Client: What is the target, and where is the site?

Consultant: It is a DUF2380 domain-containing protein from Corallococcus, possibly just one domain of it. The site spans several helices and neighbouring loops.

Client: These are the sequences.

Target: MPSEVKRQKAMEEWAKRPKERHHIFPQAFKNHFDAKLIDIHQYVIAIDADLHRRIHRGAGGGPWNQDWQIFIDDQGQRGSREQHFDYASLMIQKYGLFGLTMTYWQQVDLAPIPVGD

Starting binder, a 70-residue minibinder: SKKLRELKERLERLKDRMAEAIKAGDKEAEKRIAEEFADAVEEAKSLSDDEKVEFARVMLLIRDFLFRQR

The predicted pose of the binder on its target:
Amino acid sequence: MPSEVKRQKAMEEWAKRPKERHHIFPQAFKNHFDAKLIDIHQYVIAIDADLHRRIHRGAGGGPWNQDWQIFIDDQGQRGSREQHFDYASLMIQKYGLFGLTMTYWQQVDLAPIPVGD
Amino acid sequence: SKKLRELKERLERLKDRMAEAIKAGDKEAEKRIAEEFADAVEEAKSLSDDEKVEFARVMLLIRDFLFRQR
């Protein structure tokens, strides 16, 4: 099959999988990110629902939120906006989000999704 | 590495082209350029773990820049 046909099929299979919205910058720390001029709702991606549940499973919003809490406690108060994007990049790699976040959602994630009009 | 540098240069050109497409309201160009970003991401999967972190950082900053264009 031509490469474009294979790509189209992969996108169609992805569209059928159960997905959940994931904030790269967690809502639990929204006030902190607002102070850094980071609009957390602009960094929302769709990932597999099972993966999303695993990275939030457990106390304190799960491993994802616990790692962000550590960063915020250690460096976030004085850290630059750019250092927050550095940490987000480490989190993306640590939790295996690299291919999912960068391949499927670049176009969609550049625009806010209207809710309930 | 040489691959990372080439990819970062490609991302910068894609960023500029996407910003122009957004300014022009050219939705078809936006789709084509988004596919080129996706191609760059696919090539980046062969980078080392440290290089992937740097690539992801650049992508997040480009995303932030382009959002401000809308």

Consultant: The binder's second and third helices face a hydrophobic stretch of the target, including Phe85, Ile92 and Phe98, bordered by charged residues. All structures and changes in binding here are computed, not measured. Each trial mutates the reference, meaning the best binder so far.

Client: Are Ala44 to Leu, Arg57 to Thr and Leu61 to Tyr expected to enhance or reduce affinity?

Consultant: They are expected to reduce it, and no reliable pose emerges. Threonine cannot reproduce Arg57's salt bridges to the target's Glu82 and Asp86. The other mutations add bulk against its Phe98 and Phe85, so the cause is uncertain.

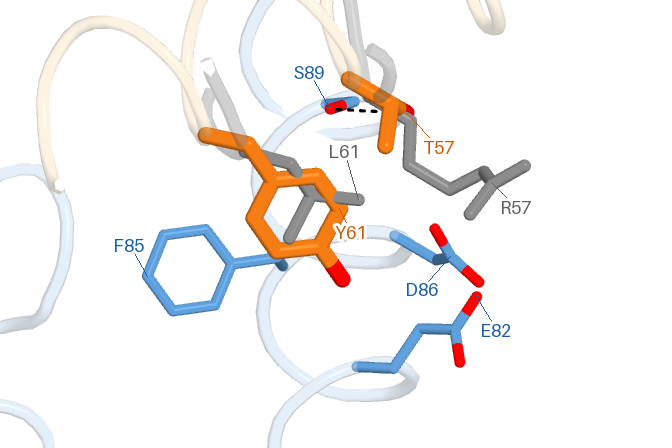
Arg57 to Thr and Leu61 to Tyr near the target's Glu82, Phe85 and Asp86, with old side chains gray, new ones orange and target residues blue. Here and below, any dashes link polar atoms that lie close in one sampled model; the text counts only contacts that most of the models share.

Client: Are Glu42 to Met, Leu60 to Gln and Arg70 to Glu neutral for binding?

Consultant: No, they are predicted to be very detrimental, leaving the placement uncertain. Only Leu60 has steady contacts beforehand, with the target's Phe85, Ala88 and Ile92. A polar amide plausibly suits that greasy patch poorly.

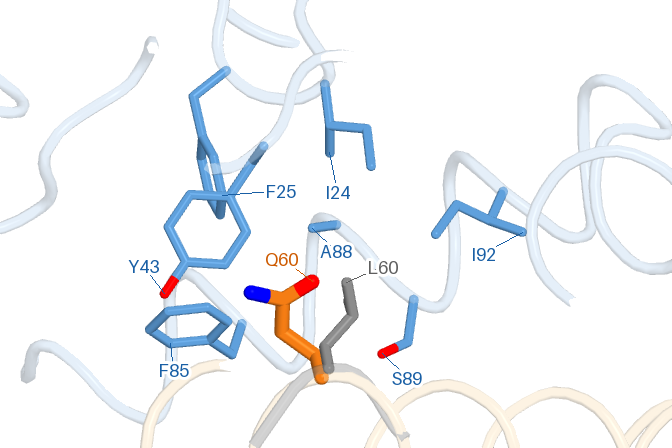
Leu60 to Gln, overlaid on the reference pose, near the target's Phe85, Ala88 and Ile92.

Client: Would ordering Glu42 to Phe, Asp49 to Ala and Leu60 to Phe give me a better binder?

Consultant: Yes, a better one is predicted, and it becomes the reference. Phe60 keeps leucine's partners and adds the target's Ile24 and Tyr43, suggesting a fuller fit. Phe42 gains contacts with the target's Lys6, Arg7 and Ile113, while Ala49 gives up a hydrogen bond to its Gln93. The pose also shifts, so no mutation earns sole credit.

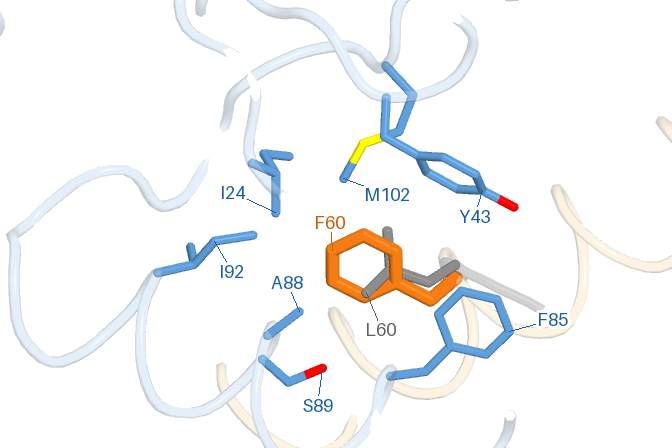
Leu60 to Phe among the target's Ile24, Tyr43, Phe85 and Ile92.

Client: What's the likely effect of Lys52 to Arg, Arg57 to Phe and Phe60 to Tyr?

Consultant: Likely a large loss in predicted binding, with no dependable pose. Arg57's salt bridges go, a hydroxyl enters Phe60's hydrophobic pocket, and the side chain against the target's Phe98 grows. Any could contribute.

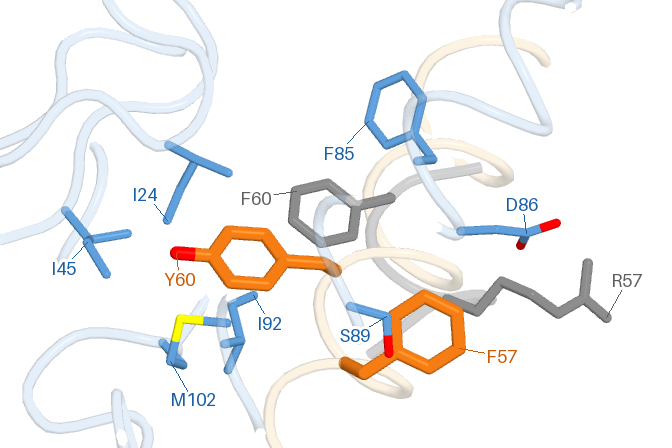
Phe60 to Tyr and Arg57 to Phe near the target's Ile24, Phe85 and Asp86.

Client: Summarise the binding consequence of Phe42 to Glu, Arg63 to Glu and Phe67 to Leu.

Consultant: Greatly reduced binding is predicted, without a settled pose. In the reference, Phe42 rests against the target's Lys6 and Arg7, and Phe67 against its Gln42. Arg63 hydrogen-bonds to that glutamine's backbone and lies along the target's Tyr43, Tyr104 and Trp105, aromatic rings that may tolerate a negative charge poorly.

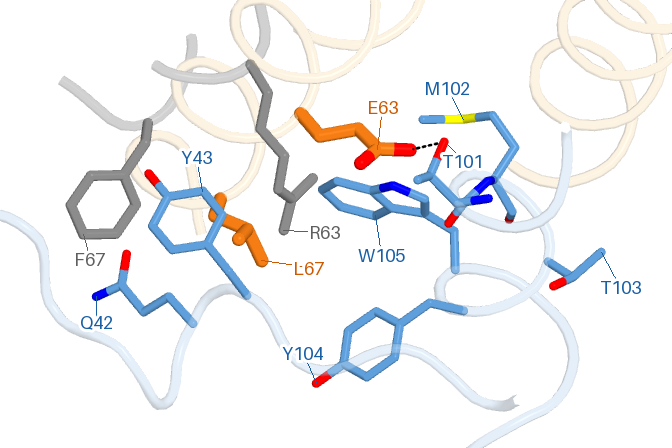
Arg63 to Glu and Phe67 to Leu near the target's Gln42, Tyr43 and Trp105.

Client: Should Ala49 to Gln with Lys52 to Ile raise or lower affinity?

Consultant: The prediction is lower. Gln49 gains a hydrogen bond to the target's Gln93, and Ile52 touches its Phe98 as lysine does. However, the pose shifts and contacts with the target's Ser3, Glu4 and Trp105 disappear, perhaps outweighing the new bond.

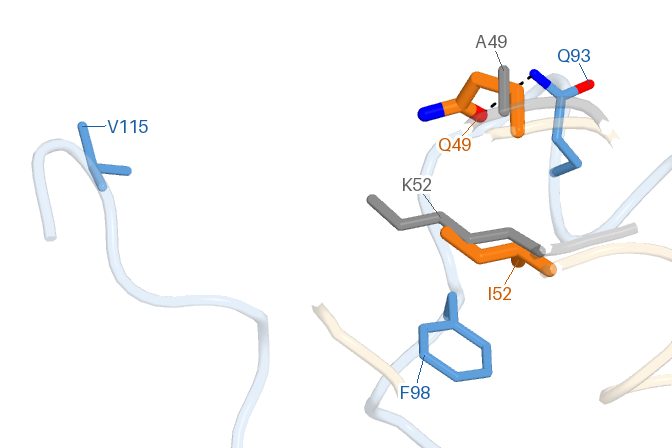
Lys52 to Ile and Ala49 to Gln beside the target's Gln93 and Phe98.

Client: Do Ala44 to Thr, Lys52 to Arg and Asp64 to Gln make a neutral change?

Consultant: No, a severely detrimental one is predicted, with no trustworthy pose. Uncharged glutamine cannot replace Asp64's salt bridge to the target's Arg81. The other two mutations both border its Phe98 and may share the blame.

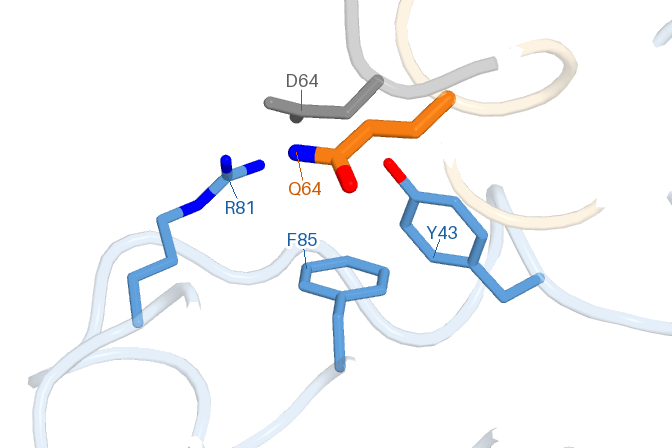
Asp64 to Gln near the target's Tyr43, Arg81 and Phe85.

Client: Would Glu35 to Gly, Met59 to Leu and Arg63 to Gln improve on the reference?

Consultant: No, a worse binder is predicted. Leu59 keeps methionine's contact with the target's Trp105, but Gln63 loses those with its Gln42 backbone and Tyr104. Position 35 loses a hydrogen bond to the target's Arg7, and glycine may also weaken the helix.

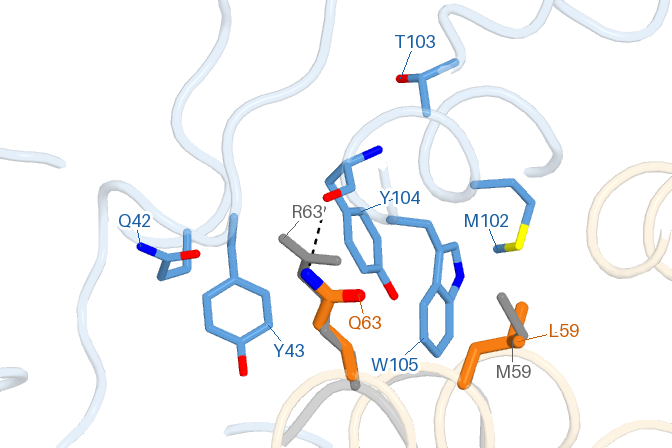
Arg63 to Gln and Met59 to Leu near the target's Gln42, Tyr104 and Trp105.

Client: What are Phe37 to Trp, Glu43 to Thr and Arg57 to Tyr likely to do?

Consultant: A loss in binding is expected. Tyr57 lies against the target's Phe85 and Asp86 but forms no salt bridges, suggesting that packing cannot replace charge here. Position 37 also loses the target's Trp105, and Thr43 only grazes its Ser3.

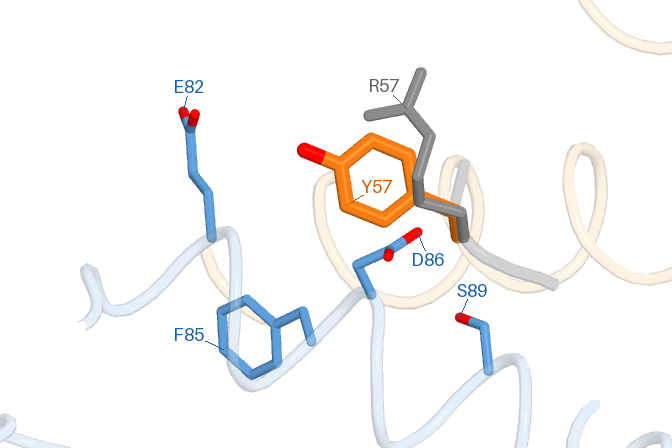
Arg57 to Tyr beside the target's Glu82, Phe85 and Asp86.

Client: Sum up Lys31 to Phe with Arg57 to Met.

Consultant: Sharply reduced binding is predicted, and the pose is unresolved. Lys31 hardly reaches the target, so suspicion falls on Met57, which is long and flexible like arginine but offers the target's Glu82 and Asp86 no charge.

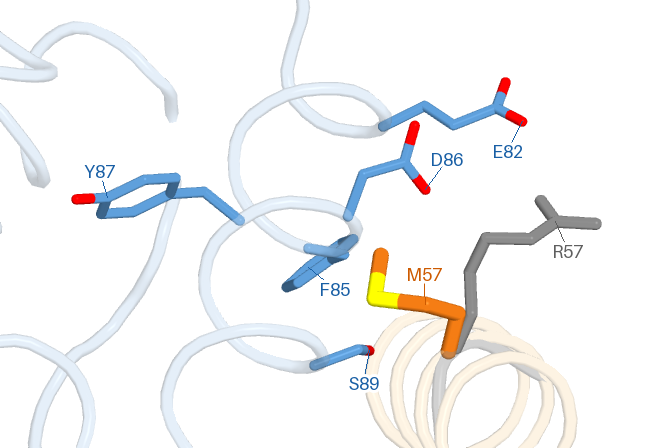
Arg57 to Met, overlaid on the reference pose, near the target's Glu82 and Asp86.

Client: Is Arg63 to Thr with Phe67 to Leu expected to enhance or reduce affinity?

Consultant: It is expected to enhance it, and both carry forward. Thr63 trades the backbone hydrogen bond to the target's Gln42 for one to its Trp105. Leu67 keeps Gln42 and adds the target's Tyr43 and Tyr104. The smaller pair may fit these rings better, which suggests that Leu67's earlier setback came from the accompanying glutamates.

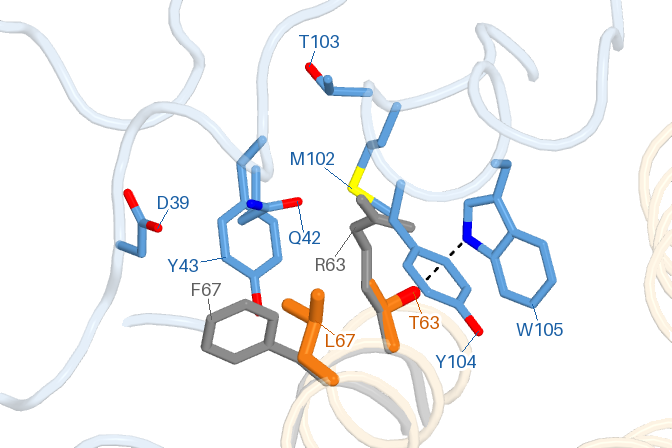
Arg63 to Thr and Phe67 to Leu near the target's Tyr43, Tyr104 and Trp105.

Client: Are Val41 to Ile, Phe42 to Ile and Phe55 to Arg neutral?

Consultant: No, they are predicted to be highly detrimental, with no credible pose. They remove one ring from the target's Lys6, Arg7 and Ala10 and another from its Phe98, while adding bulk against its Gly99. Their effects cannot be separated.

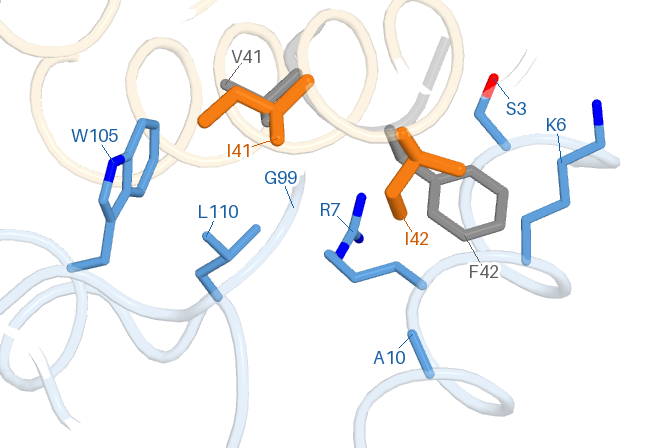
Phe42 to Ile and Val41 to Ile near the target's Lys6, Arg7 and Gly99.

Client: Would ordering Glu35 to Tyr with Asp64 to Met get me a better binder?

Consultant: No, a much worse one is predicted, with its position unclear. Glu35 only skims the target, whereas Asp64 pairs with its Arg81. As with glutamine, losing that charge is a plausible cause.

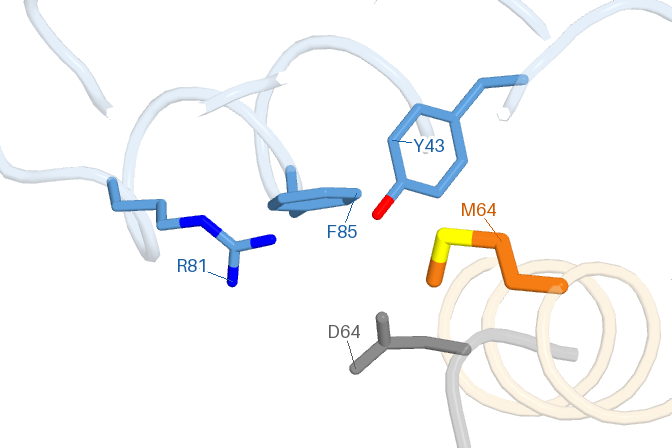
Asp64 to Met near the target's Tyr43, Arg81 and Phe85.

Client: What's the likely effect of Leu67 to Phe and Arg68 to Tyr?

Consultant: The predicted effect is weaker binding. Tyr68 removes a positive charge near the target's Arg81 but makes little contact. Phe67 loses the target's Tyr43 and Tyr104, and the hydrogen bonds from binder Thr63 and Arg70 vanish too. The bigger ring may unsettle this end of the helix.

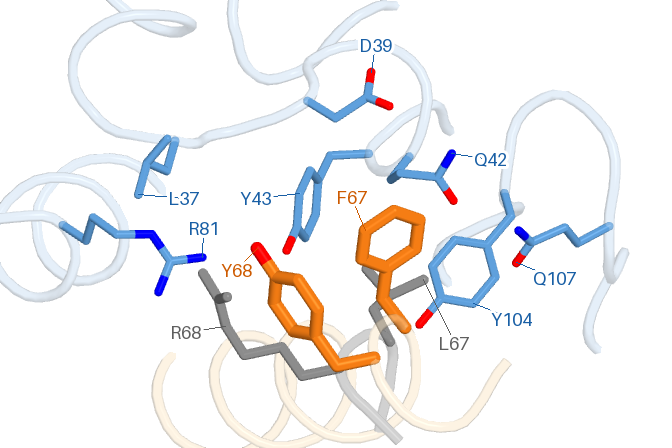
Leu67 to Phe and Arg68 to Tyr near the target's Gln42, Arg81 and Tyr104.

Client: Summarise the consequence of Ala38 to Asp, Lys52 to Gln and Ala56 to Ser.

Consultant: Enhanced binding is predicted, making this the reference. Asp38 exchanges contact with the target's Arg7 for a hydrogen bond to its Thr101. Gln52 turns packing against the target's Gln93 into a hydrogen bond and keeps Phe98. Ser56, like alanine, sits against the target's Ser89. The new bonds may explain the gain, though neither is isolated.

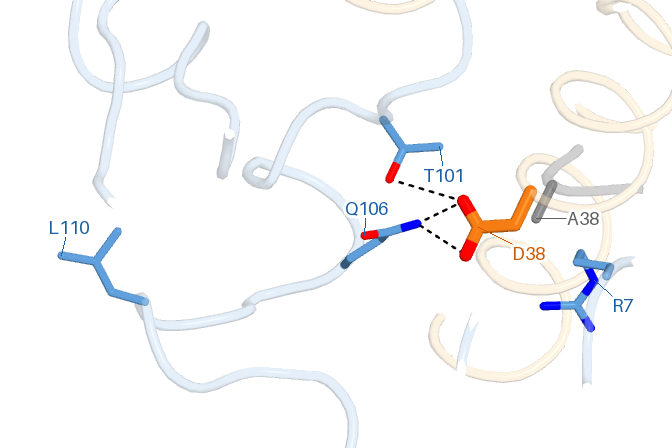
Ala38 to Asp near the target's Arg7 and Thr101.

Client: Should Glu35 to Asp, Phe60 to Tyr and Arg70 to Met strengthen or weaken binding?

Consultant: They are expected to weaken it. Tyr60 loses the target's Ile24 and Phe25, perhaps because its hydroxyl suits the pocket poorly. Met70 still touches the target's Tyr104 but loses arginine's hydrogen bond. Position 35 stays marginal.

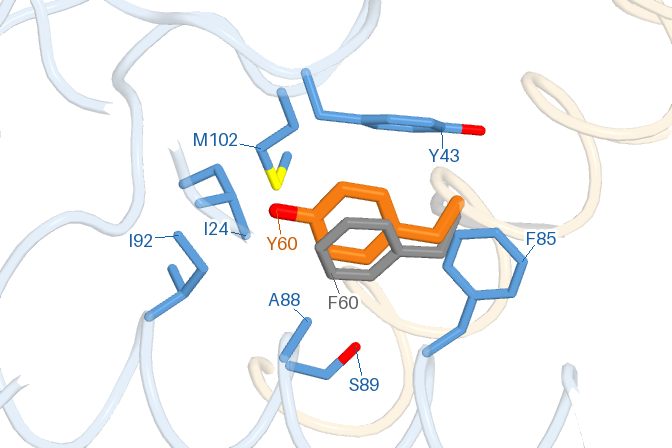
Phe60 to Tyr among the target's Ile24, Tyr43, Phe85 and Ile92.

Client: Is combining Asp38 to Asn, Met59 to Phe and Arg68 to Tyr neutral?

Consultant: No, it is predicted to be detrimental. Asn38 loses the hydrogen bond to the target's Thr101, possibly because the charged acceptor works better. Phe59 adds the target's Met102 to its Trp105 contact, apparently without compensating, and Tyr68 finds no lasting partner.

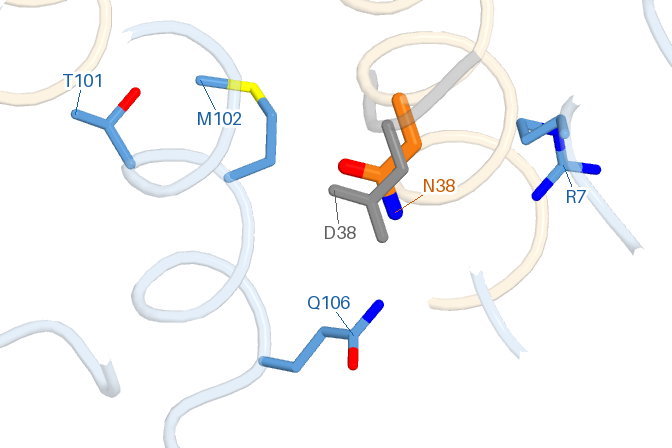
Asp38 to Asn near the target's Thr101, Met102 and Gln106.

Client: Would Gln52 to Lys, Phe60 to Leu and Thr63 to Glu give me a better binder?

Consultant: No, a far worse one is predicted. Lys52 loses the hydrogen bond to the target's Gln93, and Leu60 keeps only Phe85 and Ala88 from its pocket. Glu63 loses the target's Trp105 and scarcely meets its Tyr43. All three contact regions thin out together.

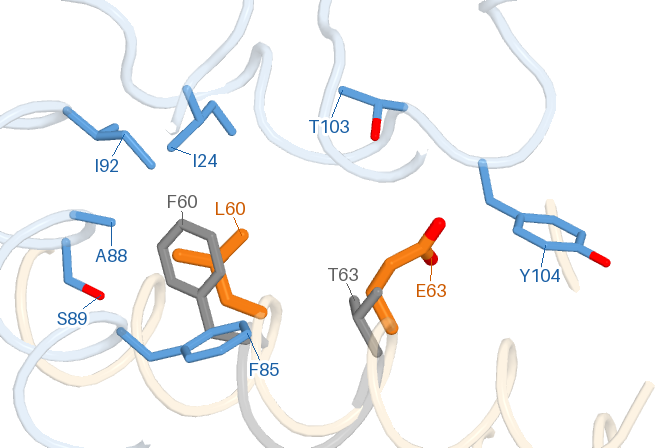
Phe60 to Leu and Thr63 to Glu near the target's Phe85, Ala88 and Tyr104.

Client: Which design comes out best?

Consultant: The current reference, with Asp38, Phe42, Ala49, Gln52, Ser56, Phe60, Thr63 and Leu67. It is predicted to bind far better than the starting design, with a confidently modelled interface.

Its sequence is: SKKLRELKERLERLKDRMAEAIKAGDKEAEKRIAEEFDDAVFEAKSLSADEQVEFSRVMFLITDFLLRQR

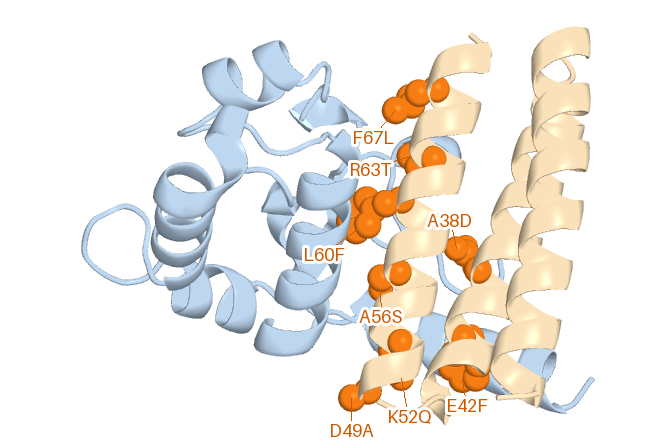
The whole final complex, with the target pale blue, the binder pale orange and side chains that differ from the start as orange spheres.

Client: So what does this target want from a binder?

Consultant: The predictions favor a hydrophobic centre flanked by matched charges. Binder Phe60 fills the pocket lined by the target's Ile24, Phe25, Tyr43, Phe85, Ala88, Ile92 and Met102. Binder Arg57 pairs with the target's Glu82 and Asp86, and binder Asp64 with its Arg81.

Further out, they favor binder Thr63 and Leu67 against the target's aromatic rings, Phe42 along its Lys6 and Arg7, and Phe55 on its Phe98. Binder Asp38, Gln52 and Arg70 supply hydrogen bonds to the target's Thr101, Gln93 and Tyr104.

Because the mutations come in groups, each preference is an inference. The predictions argue against removing the charge at binder position 57 or 64, placing glutamate at 63, or making 60 smaller or more polar.